# Fitting a nanobody to the helices of Cmr5

An arginine projects from one helix of Cmr5, offering a positive charge at its tip and a long stem to pack against. It marks the site for this nanobody design. The target is the CRISPR type III-B/RAMP module-associated protein Cmr5 from Chloroflexota. All structures here are modeled, so every effect on binding is a prediction and not a measurement.

Target sequence: MTEQYTRQQTLQQRRAAHAWACVEQVPASIQKKYGSLVRGLPALVQSDGLGQTLAFLKAKAGGNADKEHMVAYNHIADWVSTELQADGDLLTWLLGRSTADYRRATAEALAYLNWLKRFAEAKGWQEEGQ

Starting nanobody: QVQLQESGGGLVQAGGSLRLSCAASGSISSSDAMGWYRQAPGKEREFVATIFGRKVAKYADSVKGRFTISRDNAKNTVYLQMNSLKPEDTAVYYCAVGPLMLGDGTIKYAYWGQGTQVTVSS

A model of the two together, with the target as the first chain:
């Protein structure tokens, strides 16, 4: 009980610390768009899968590193790649992975996205009509 | 248990550069945040930089643009590249590992190194 409880809280604390640092650095000009985006990303991952979600984010960014889609991509990718010790671009790395690695990456991305969503909600970041 | 060993300190002219290293060993995850703090004689320890993951960095305003924190992808080693050094940067620099985000959002660092002296002469 005690050791399992401690280990689970430690990983959640690491996810939360990384996610909080990320949302603190989102430029004011895109905060509402970023917030609306990350609120919907867990459902998109669950419906379309992690790889298609990452491809969607890159496609919507259209090469613009400052757009909320690329900012969110980079936040997810930095966390997941760090935890899984992936090299290079996360989407590219996933294309060469076993089913087990893909599932592990998906579970980690969902757990991390929950923190991004919670923190964006706590900051009140949403577009009108949300 | 985590052990941290800083290296790379020394004496340098104002305007010069130094690169600090911090090697972590023991029970540490590659996703643990790592950072640098500094303490000048007679002053409180102050925040310098933290890296979260591999690419998410936060800096004190006094060093932003001059210092860069980075992390080895394969190793639990963090670096602080210090450029355009000023006499005001003179301090003992400490590596820290941890932060744990508590339920109220406060951050606690779990482990600290012994420190490395940086002296910037005018």
């Amino acid at each position: 009980m005690t050791e399992q409880y401690t280990r689970q809280q430690t990983l959640q604390q690491r996810r939360a610390a990384h996610a909080w640092a990320c949302v603190e650095q989102v430029p004011a000009s895109i905060q509402k768009k970023y917030g609306s985006l990350v609120r919907g990303l867990p459902a998109l991952v669950q419906s379309d899968g992690l790889g298609q979600t990452l491809a969607f984010l890159k496609a919507k960014a259209g090469g613009n590193a400052d757009k909320e889609h690329m900012v969110a991509y980079n936040h997810i990718a930095d966390w997941v790649s760090t935890e899984l010790q992936a090299d290079g671009d996360l989407l590219t790395w996933l294309l060469g992975r076993s089913t087990a690695d893909y599932r592990r990456a998906t579970a980690e991305a969902l757990a991390y996205l929950n923190w991004l969503k919670r923190f964006a909600e706590a900051k009140g970041w949403q577009e009108e009509g949300q | 248990q985590v052990q941290l060993q800083e290296s790379g300190g020394g004496l340098v002219q104002a305007g010069g550069s130094l690169r600090l290293s911090c090697a972590a060993s023991g029970s540490i995850s590659s996703s643990d945040a790592m950072g640098w703090y500094r303490q000048a004689p007679g002053k409180e320890r102050e925040f310098v930089a933290t890296i979260f993951g591999r690419k998410v960095a936060k800096y004190a305003d006094s060093v932003k643009g001059r210092f860069t924190i980075s992390r080895d992808n394969a190793k639990n080693t963090v670096y602080l590249q210090m450029n355009s050094l000023k006499p005001e940067d003179t301090a003992v620099y400490y590596c820290a590992v941890g932060p744990l985000m508590l339920g109220d959002g406060t951050i606690k660092y779990a482990y600290w190194g012994q420190g490395t002296q940086v002296t910037v002469s005018s």

Residues are numbered sequentially along each chain, not by an antibody scheme. At the start, the binder's CDR1 loop meets that arginine, Arg14. CDR2 lies across target Ala17, His18, Ala21 and Cys22 and reaches the neighboring helix at Asp78, while CDR3 touches Ala16, Trp20 and Phe119.

Each step mutates the reference, meaning the best design so far. Mutations carry forward only when they improve on it.

## Step 1: V56E

Variant V56E is predicted to be a severely compromised binder. Val56 in CDR2 packs against target Ala21 and Cys22, but with glutamate the model finds no convincing way to dock. A carboxylate is probably costly to bury against these small nonpolar residues, especially with the target's Asp78 nearby.

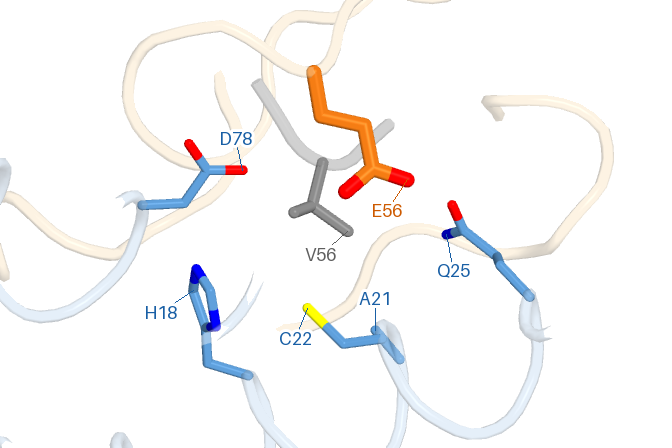
V56E near target Ala21, Cys22 and Asp78, with the old side chain gray, the new one orange and target residues blue. The close-ups each come from a single predicted structure, whose polar contacts are dashed; the text follows the consensus of the predictions, so the two can differ.

## Step 2: R54T

With R54T, the binder is expected to grip the target far worse. The side chain of Arg54 in CDR2 hydrogen-bonds to the backbone of target Ser81 and Ala86, and its own backbone bonds to Asp78 and Thr82. The threonine variant has no reliable pose, plausibly because it lacks arginine's reach.

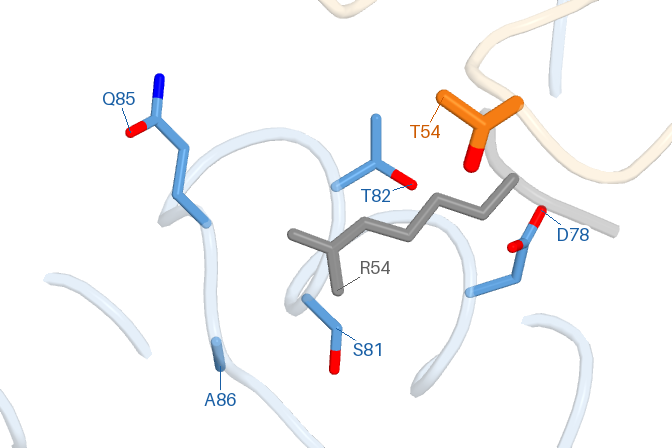
R54T beside target Asp78, Ser81, Thr82 and Ala86.

## Step 3: M101L

The binder bearing M101L is predicted to stick better than the reference. Met101 in CDR3 rests on target Ala16, Trp20 and Phe119, whereas leucine makes no consistent contact with the target. The contacts do not explain the gain. M101L carries forward into the new reference.

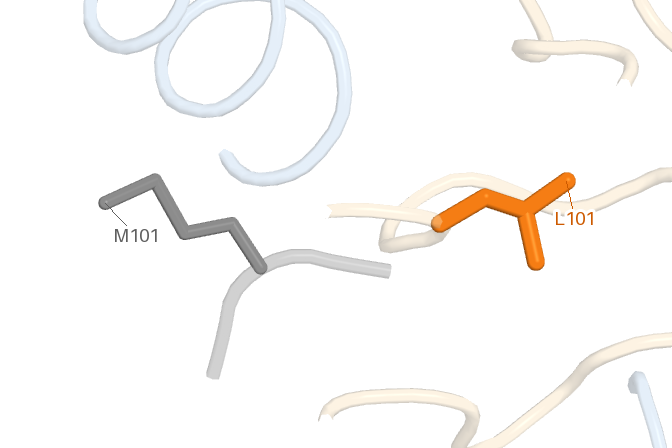
M101L, with the old binder laid onto the new pose and no target residue close enough to draw.

## Step 4: L102F and Y109F

With L102F and Y109F in place, the modeled binder underperforms the reference. In CDR3, Leu102 packs on target Ala17 and Tyr109 on Tyr5, and neither phenylalanine keeps a steady contact. Binder Pro99 and Leu101 pick up Ala17 and Ala16, while Leu100 leaves Gln13. The loop seems to settle less favorably, though either mutation could be responsible.

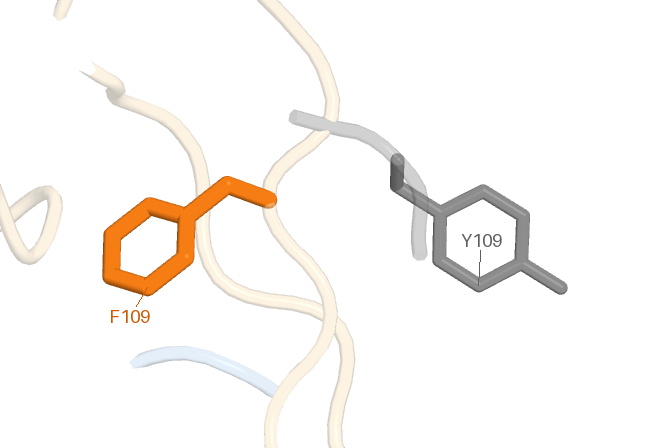
Y109F, with the old binder laid onto the new pose and no target residue within drawing range.

## Step 5: S29F and V56I

The variant with S29F and V56I behaves as an improved binder in the prediction. Ser29 in CDR1 hydrogen-bonds to target Arg14 and packs against it. Phenylalanine gives up the bond but spreads across Tyr5, Thr6, Arg7 and Arg14, where a flat ring can lie against arginine stems.

In CDR2, Ile56 keeps valine's packing on target Ala21 and Cys22 and extends to Asp78, which binder Lys55 stops packing against. Both mutations add nonpolar surface, and their contributions cannot be separated here. Both join M101L in the reference.

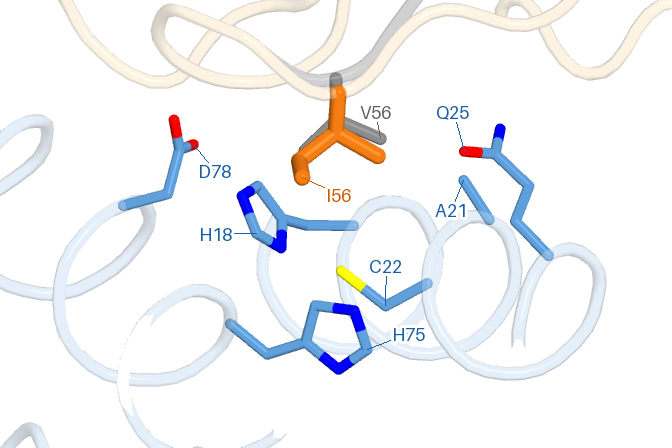
V56I among target His18, Ala21, Cys22 and Asp78.

## Step 6: P99E

With P99E, the computed grip on the target is much weaker. Pro99 in CDR3 packs on target Thr10 and Arg14. Glutamate instead packs on Gln8 and Gln9 and bonds to their backbone, and the whole pose shifts. Binder Asp32 gains a salt bridge to Arg7, but Phe52 loses Ala17 and His18. Proline's compact, rigid ring may help seat the nanobody.

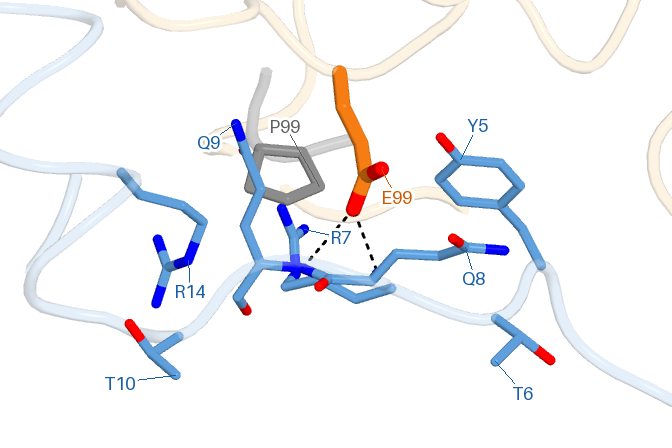
P99E near target Gln8, Gln9, Thr10 and Arg14.

## Step 7: F52M and R54Y

The binder bearing F52M and R54Y is expected to stick far worse than the reference. Phe52 in CDR2 covers target Ala17, His18 and Ala21, and methionine misses Ala17. Tyr54 packs on Ser81 and Thr82 but lacks arginine's bonds to the target backbone. The pose moves, and CDR1 loses hydrogen bonds to Thr82 and Glu83, suggesting that changes in one loop can unseat another.

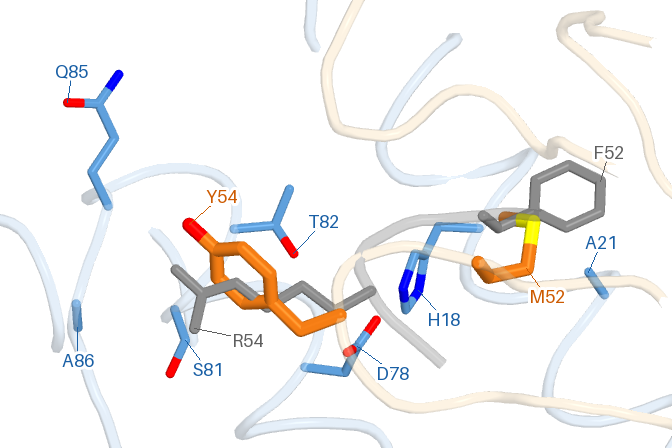
F52M and R54Y against target His18, Ala21, Ser81 and Thr82.

## Step 8: R54S

With R54S in place, the binder is predicted to underperform the reference. Serine keeps the backbone bond from position 54 to target Asp78 and adds one from its hydroxyl. That apparently does not repay the loss of arginine's bonds to Ser81 and Ala86. Why serine retains a pose when threonine does not is unclear.

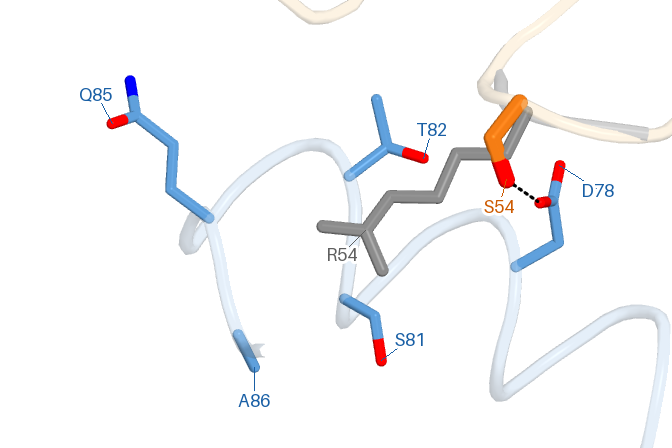
R54S alongside target Asp78, Ser81 and Ala86.

## Step 9: K55M and I56L

The variant with K55M and I56L is modeled as a badly compromised binder. In the reference, the backbone of Lys55 bonds to target Asp78, and Ile56 packs on Ala21, Cys22 and Asp78. The variant yields no trustworthy docking. Losing a positive charge near Asp78 could matter, as could leucine's different branching, but the pair leaves this unresolved.

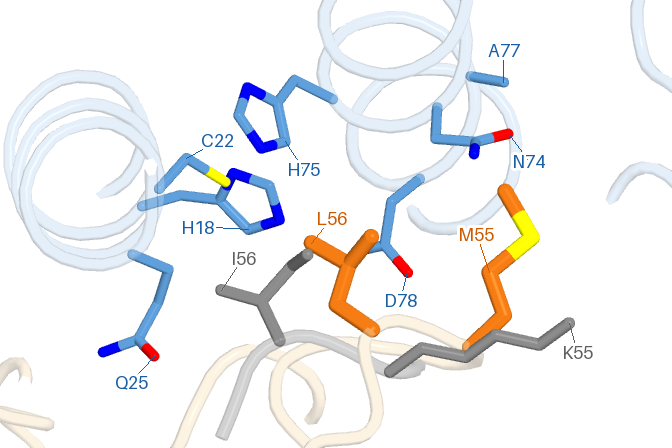
K55M and I56L near target Cys22, His75 and Asp78.

## Step 10: D32K and Y111H

With D32K and Y111H, the binder is expected to hold the target far less well. Asp32 in CDR1 hydrogen-bonds to target Tyr5, and Tyr111 in CDR3 packs on Thr2 and Tyr5. The model can no longer place the nanobody with confidence. Lysine would bring a positive charge near Arg14, and histidine offers a smaller ring, so either could contribute.

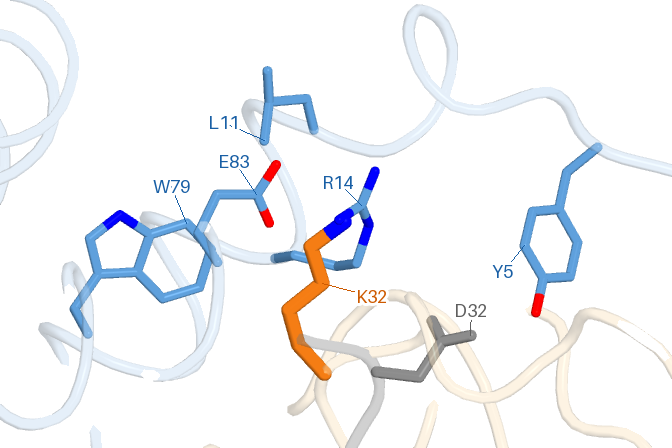
D32K near target Tyr5, Arg14 and Glu83, with the variant laid onto the earlier design's pose.

## Step 11: S30G and Y111L

The binder bearing S30G and Y111L sticks much worse than the reference, according to the model. Ser30 in CDR1 bonds to the backbone of target Thr82 and packs on Gln85, while glycine only grazes Thr82. Leu111 merely brushes Tyr5 and leaves Thr2. Binder Val2 and Ile28 move against Tyr5, but Ser31 loses its bond to Glu83. The combined loss of a hydroxyl and a ring seems to outweigh the new packing.

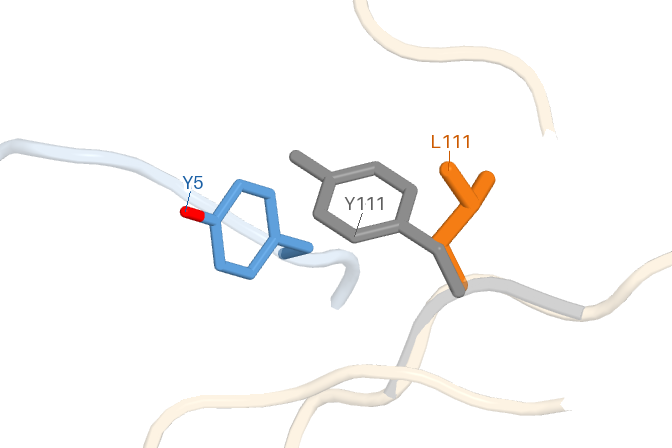
Y111L beside target Tyr5, with the old binder laid onto the new pose.

## Step 12: F29D

With F29D in place, the binder falls short of the reference in predicted binding. Aspartate forms salt bridges with target Arg7 and Arg14, but gives up phenylalanine's packing on Tyr5 and Thr6 and sits close to the like-charged Glu83. Despite the arginines, this patch appears to favor broad ring packing over a negative charge.

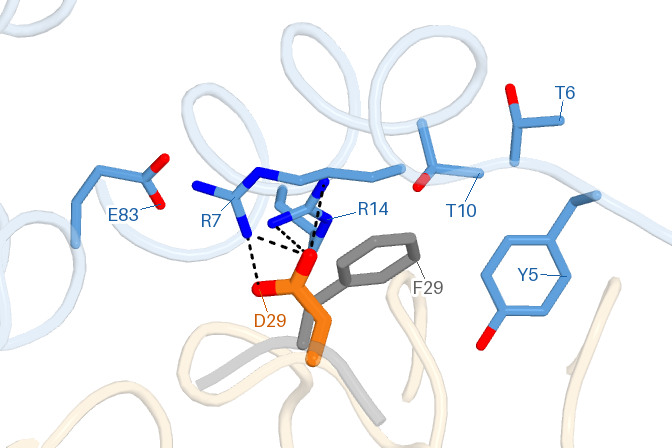
F29D among target Tyr5, Arg7, Arg14 and Glu83.

## Step 13: G53S

Variant G53S is computed to be a much poorer binder. Gly53 in CDR2 makes only glancing contact with target His18, Asp78 and Thr82. Serine bonds to His18 and Asp78 and packs on Thr82, yet binder Arg54 loses its backbone bond to Asp78 and Ser30 its bond to Thr82. Even a small side chain may wedge this turn out of position.

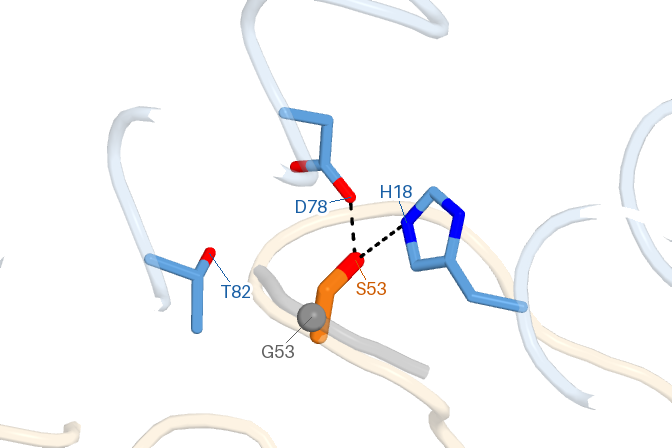
G53S between target His18, Asp78 and Thr82.

## Step 14: S30E

With S30E, the predicted grip is far worse. Glutamate loses serine's bond to the target's Thr82 backbone and hardly meets Thr82 or Gln85. Farther away, binder Lys58 loses its salt bridge to Glu24, and Leu102 leaves Ala17. Serine's short hydroxyl can donate a hydrogen bond, which neither glutamate's carboxylate nor glycine's missing side chain can do. That probably explains the preference.

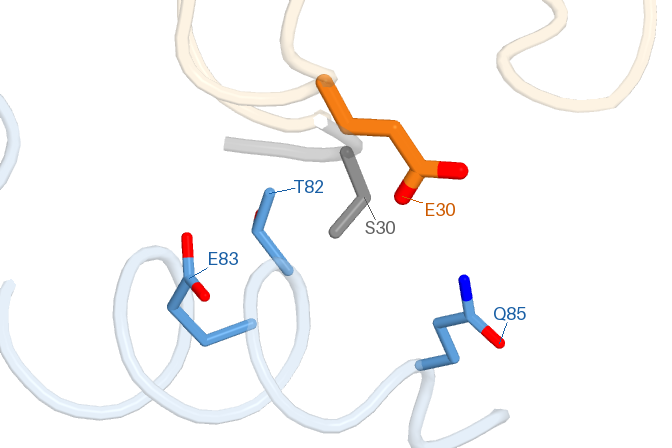
S30E next to target Thr82, Glu83 and Gln85.

## Step 15: F52Y and R54I

The binder bearing F52Y and R54I is expected to stick less well than the reference. Tyr52 preserves phenylalanine's packing on target Ala17, His18 and Ala21. Ile54 keeps only the backbone bond to Asp78, letting go of Ser81 and Ala86. The missing arginine is the likelier cause, given the earlier results at 54, but tyrosine is not tested alone.

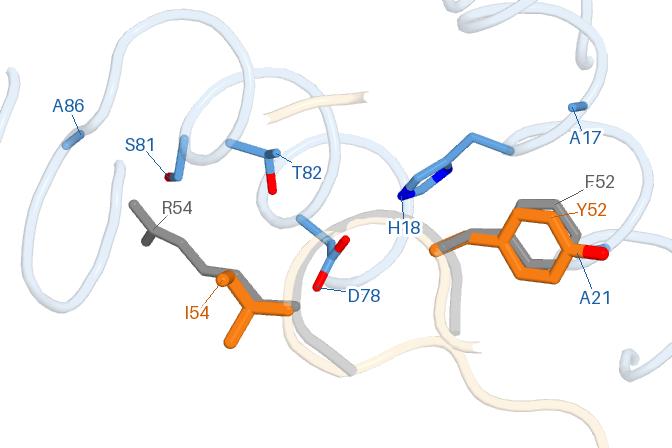
F52Y and R54I facing target Ala17, His18, Ala21, Asp78 and Ser81.

## Step 16: A57I and L100S

With A57I and L100S in place, the modeled binder falls far behind the reference. Position 57 in CDR2 bonds to target Gln25 through its backbone, and isoleucine keeps that bond. In CDR3, Leu100 packs on Gln13, whereas serine just skims Ala17. Binder Pro99 and Tyr111 find new partners, while Ser30 and Lys58 lose Thr82 and Glu24. Lost leucine packing, added bulk at 57, or both may be responsible.

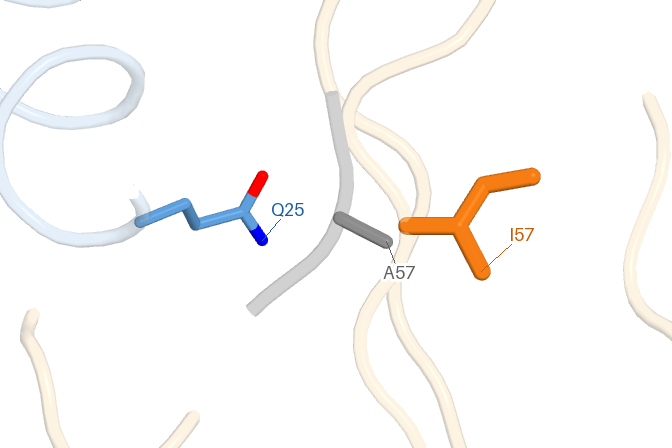
A57I beside target Gln25.

## Step 17: I56T

Variant I56T is predicted to be a weaker binder. Threonine still packs on target Ala21 and Cys22, and trades isoleucine's packing on Asp78 for hydrogen bonds to His18 and Asp78. Binder Arg54 and Lys55 also gain contacts. A buried hydroxyl must first shed its water, so these bonds may be worth less than the hydrocarbon they replace.

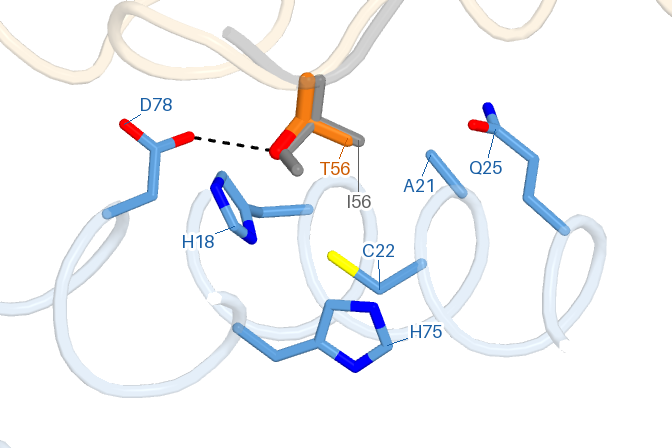
I56T amid target His18, Ala21, Cys22 and Asp78.

## What Cmr5 wants from a binder

The best design comes from step 5 and carries S29F, V56I and M101L. It is predicted to bind far better than the starting nanobody, and its interface is modeled with confidence.

Final nanobody: QVQLQESGGGLVQAGGSLRLSCAASGSIFSSDAMGWYRQAPGKEREFVATIFGRKIAKYADSVKGRFTISRDNAKNTVYLQMNSLKPEDTAVYYCAVGPLLLGDGTIKYAYWGQGTQVTVSS

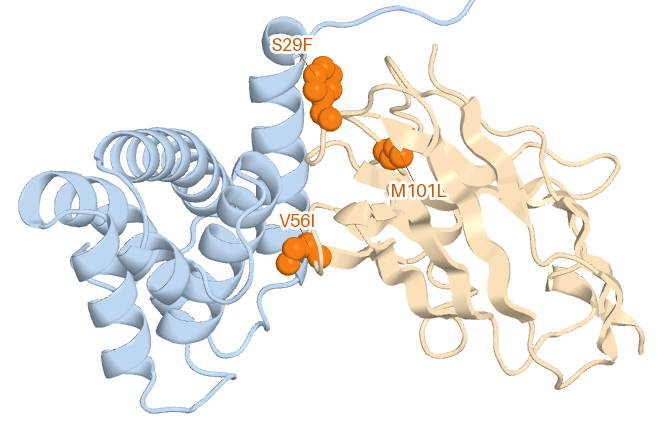
The whole final complex, with the target pale blue, the binder pale orange and side chains that differ from the start as orange spheres.

In CDR1, the predictions favor an aromatic ring at 29, lying across target Tyr5, Thr6, Arg7 and Arg14. Beside it they favor a small hydrogen-bond donor at 30 for the Thr82 backbone. Binder Ser31 and Asp32 add bonds to Arg14, Glu83 and Tyr5.

In CDR2, they favor glycine at 53, a long arginine at 54 to reach the backbone of target Ser81 and Ala86, and a nonpolar, beta-branched residue at 56 over Ala21 and Cys22. Binder Phe52 covers the adjoining helix face, although it is never changed alone.

In CDR3, they favor proline at 99 against target Thr10 and Arg14, and leucine over methionine at 101, for reasons the contacts leave open. Binder Leu100, Leu102, Tyr109 and Tyr111 supply further packing, with support only from paired mutations.

The predictions argue against acidic side chains at 29, 30, 56 and 99, and against crowding position 53. On this surface, a new hydrogen bond or salt bridge is expected to be a poor trade when it costs existing packing or disturbs the bonds that hold the loops in place.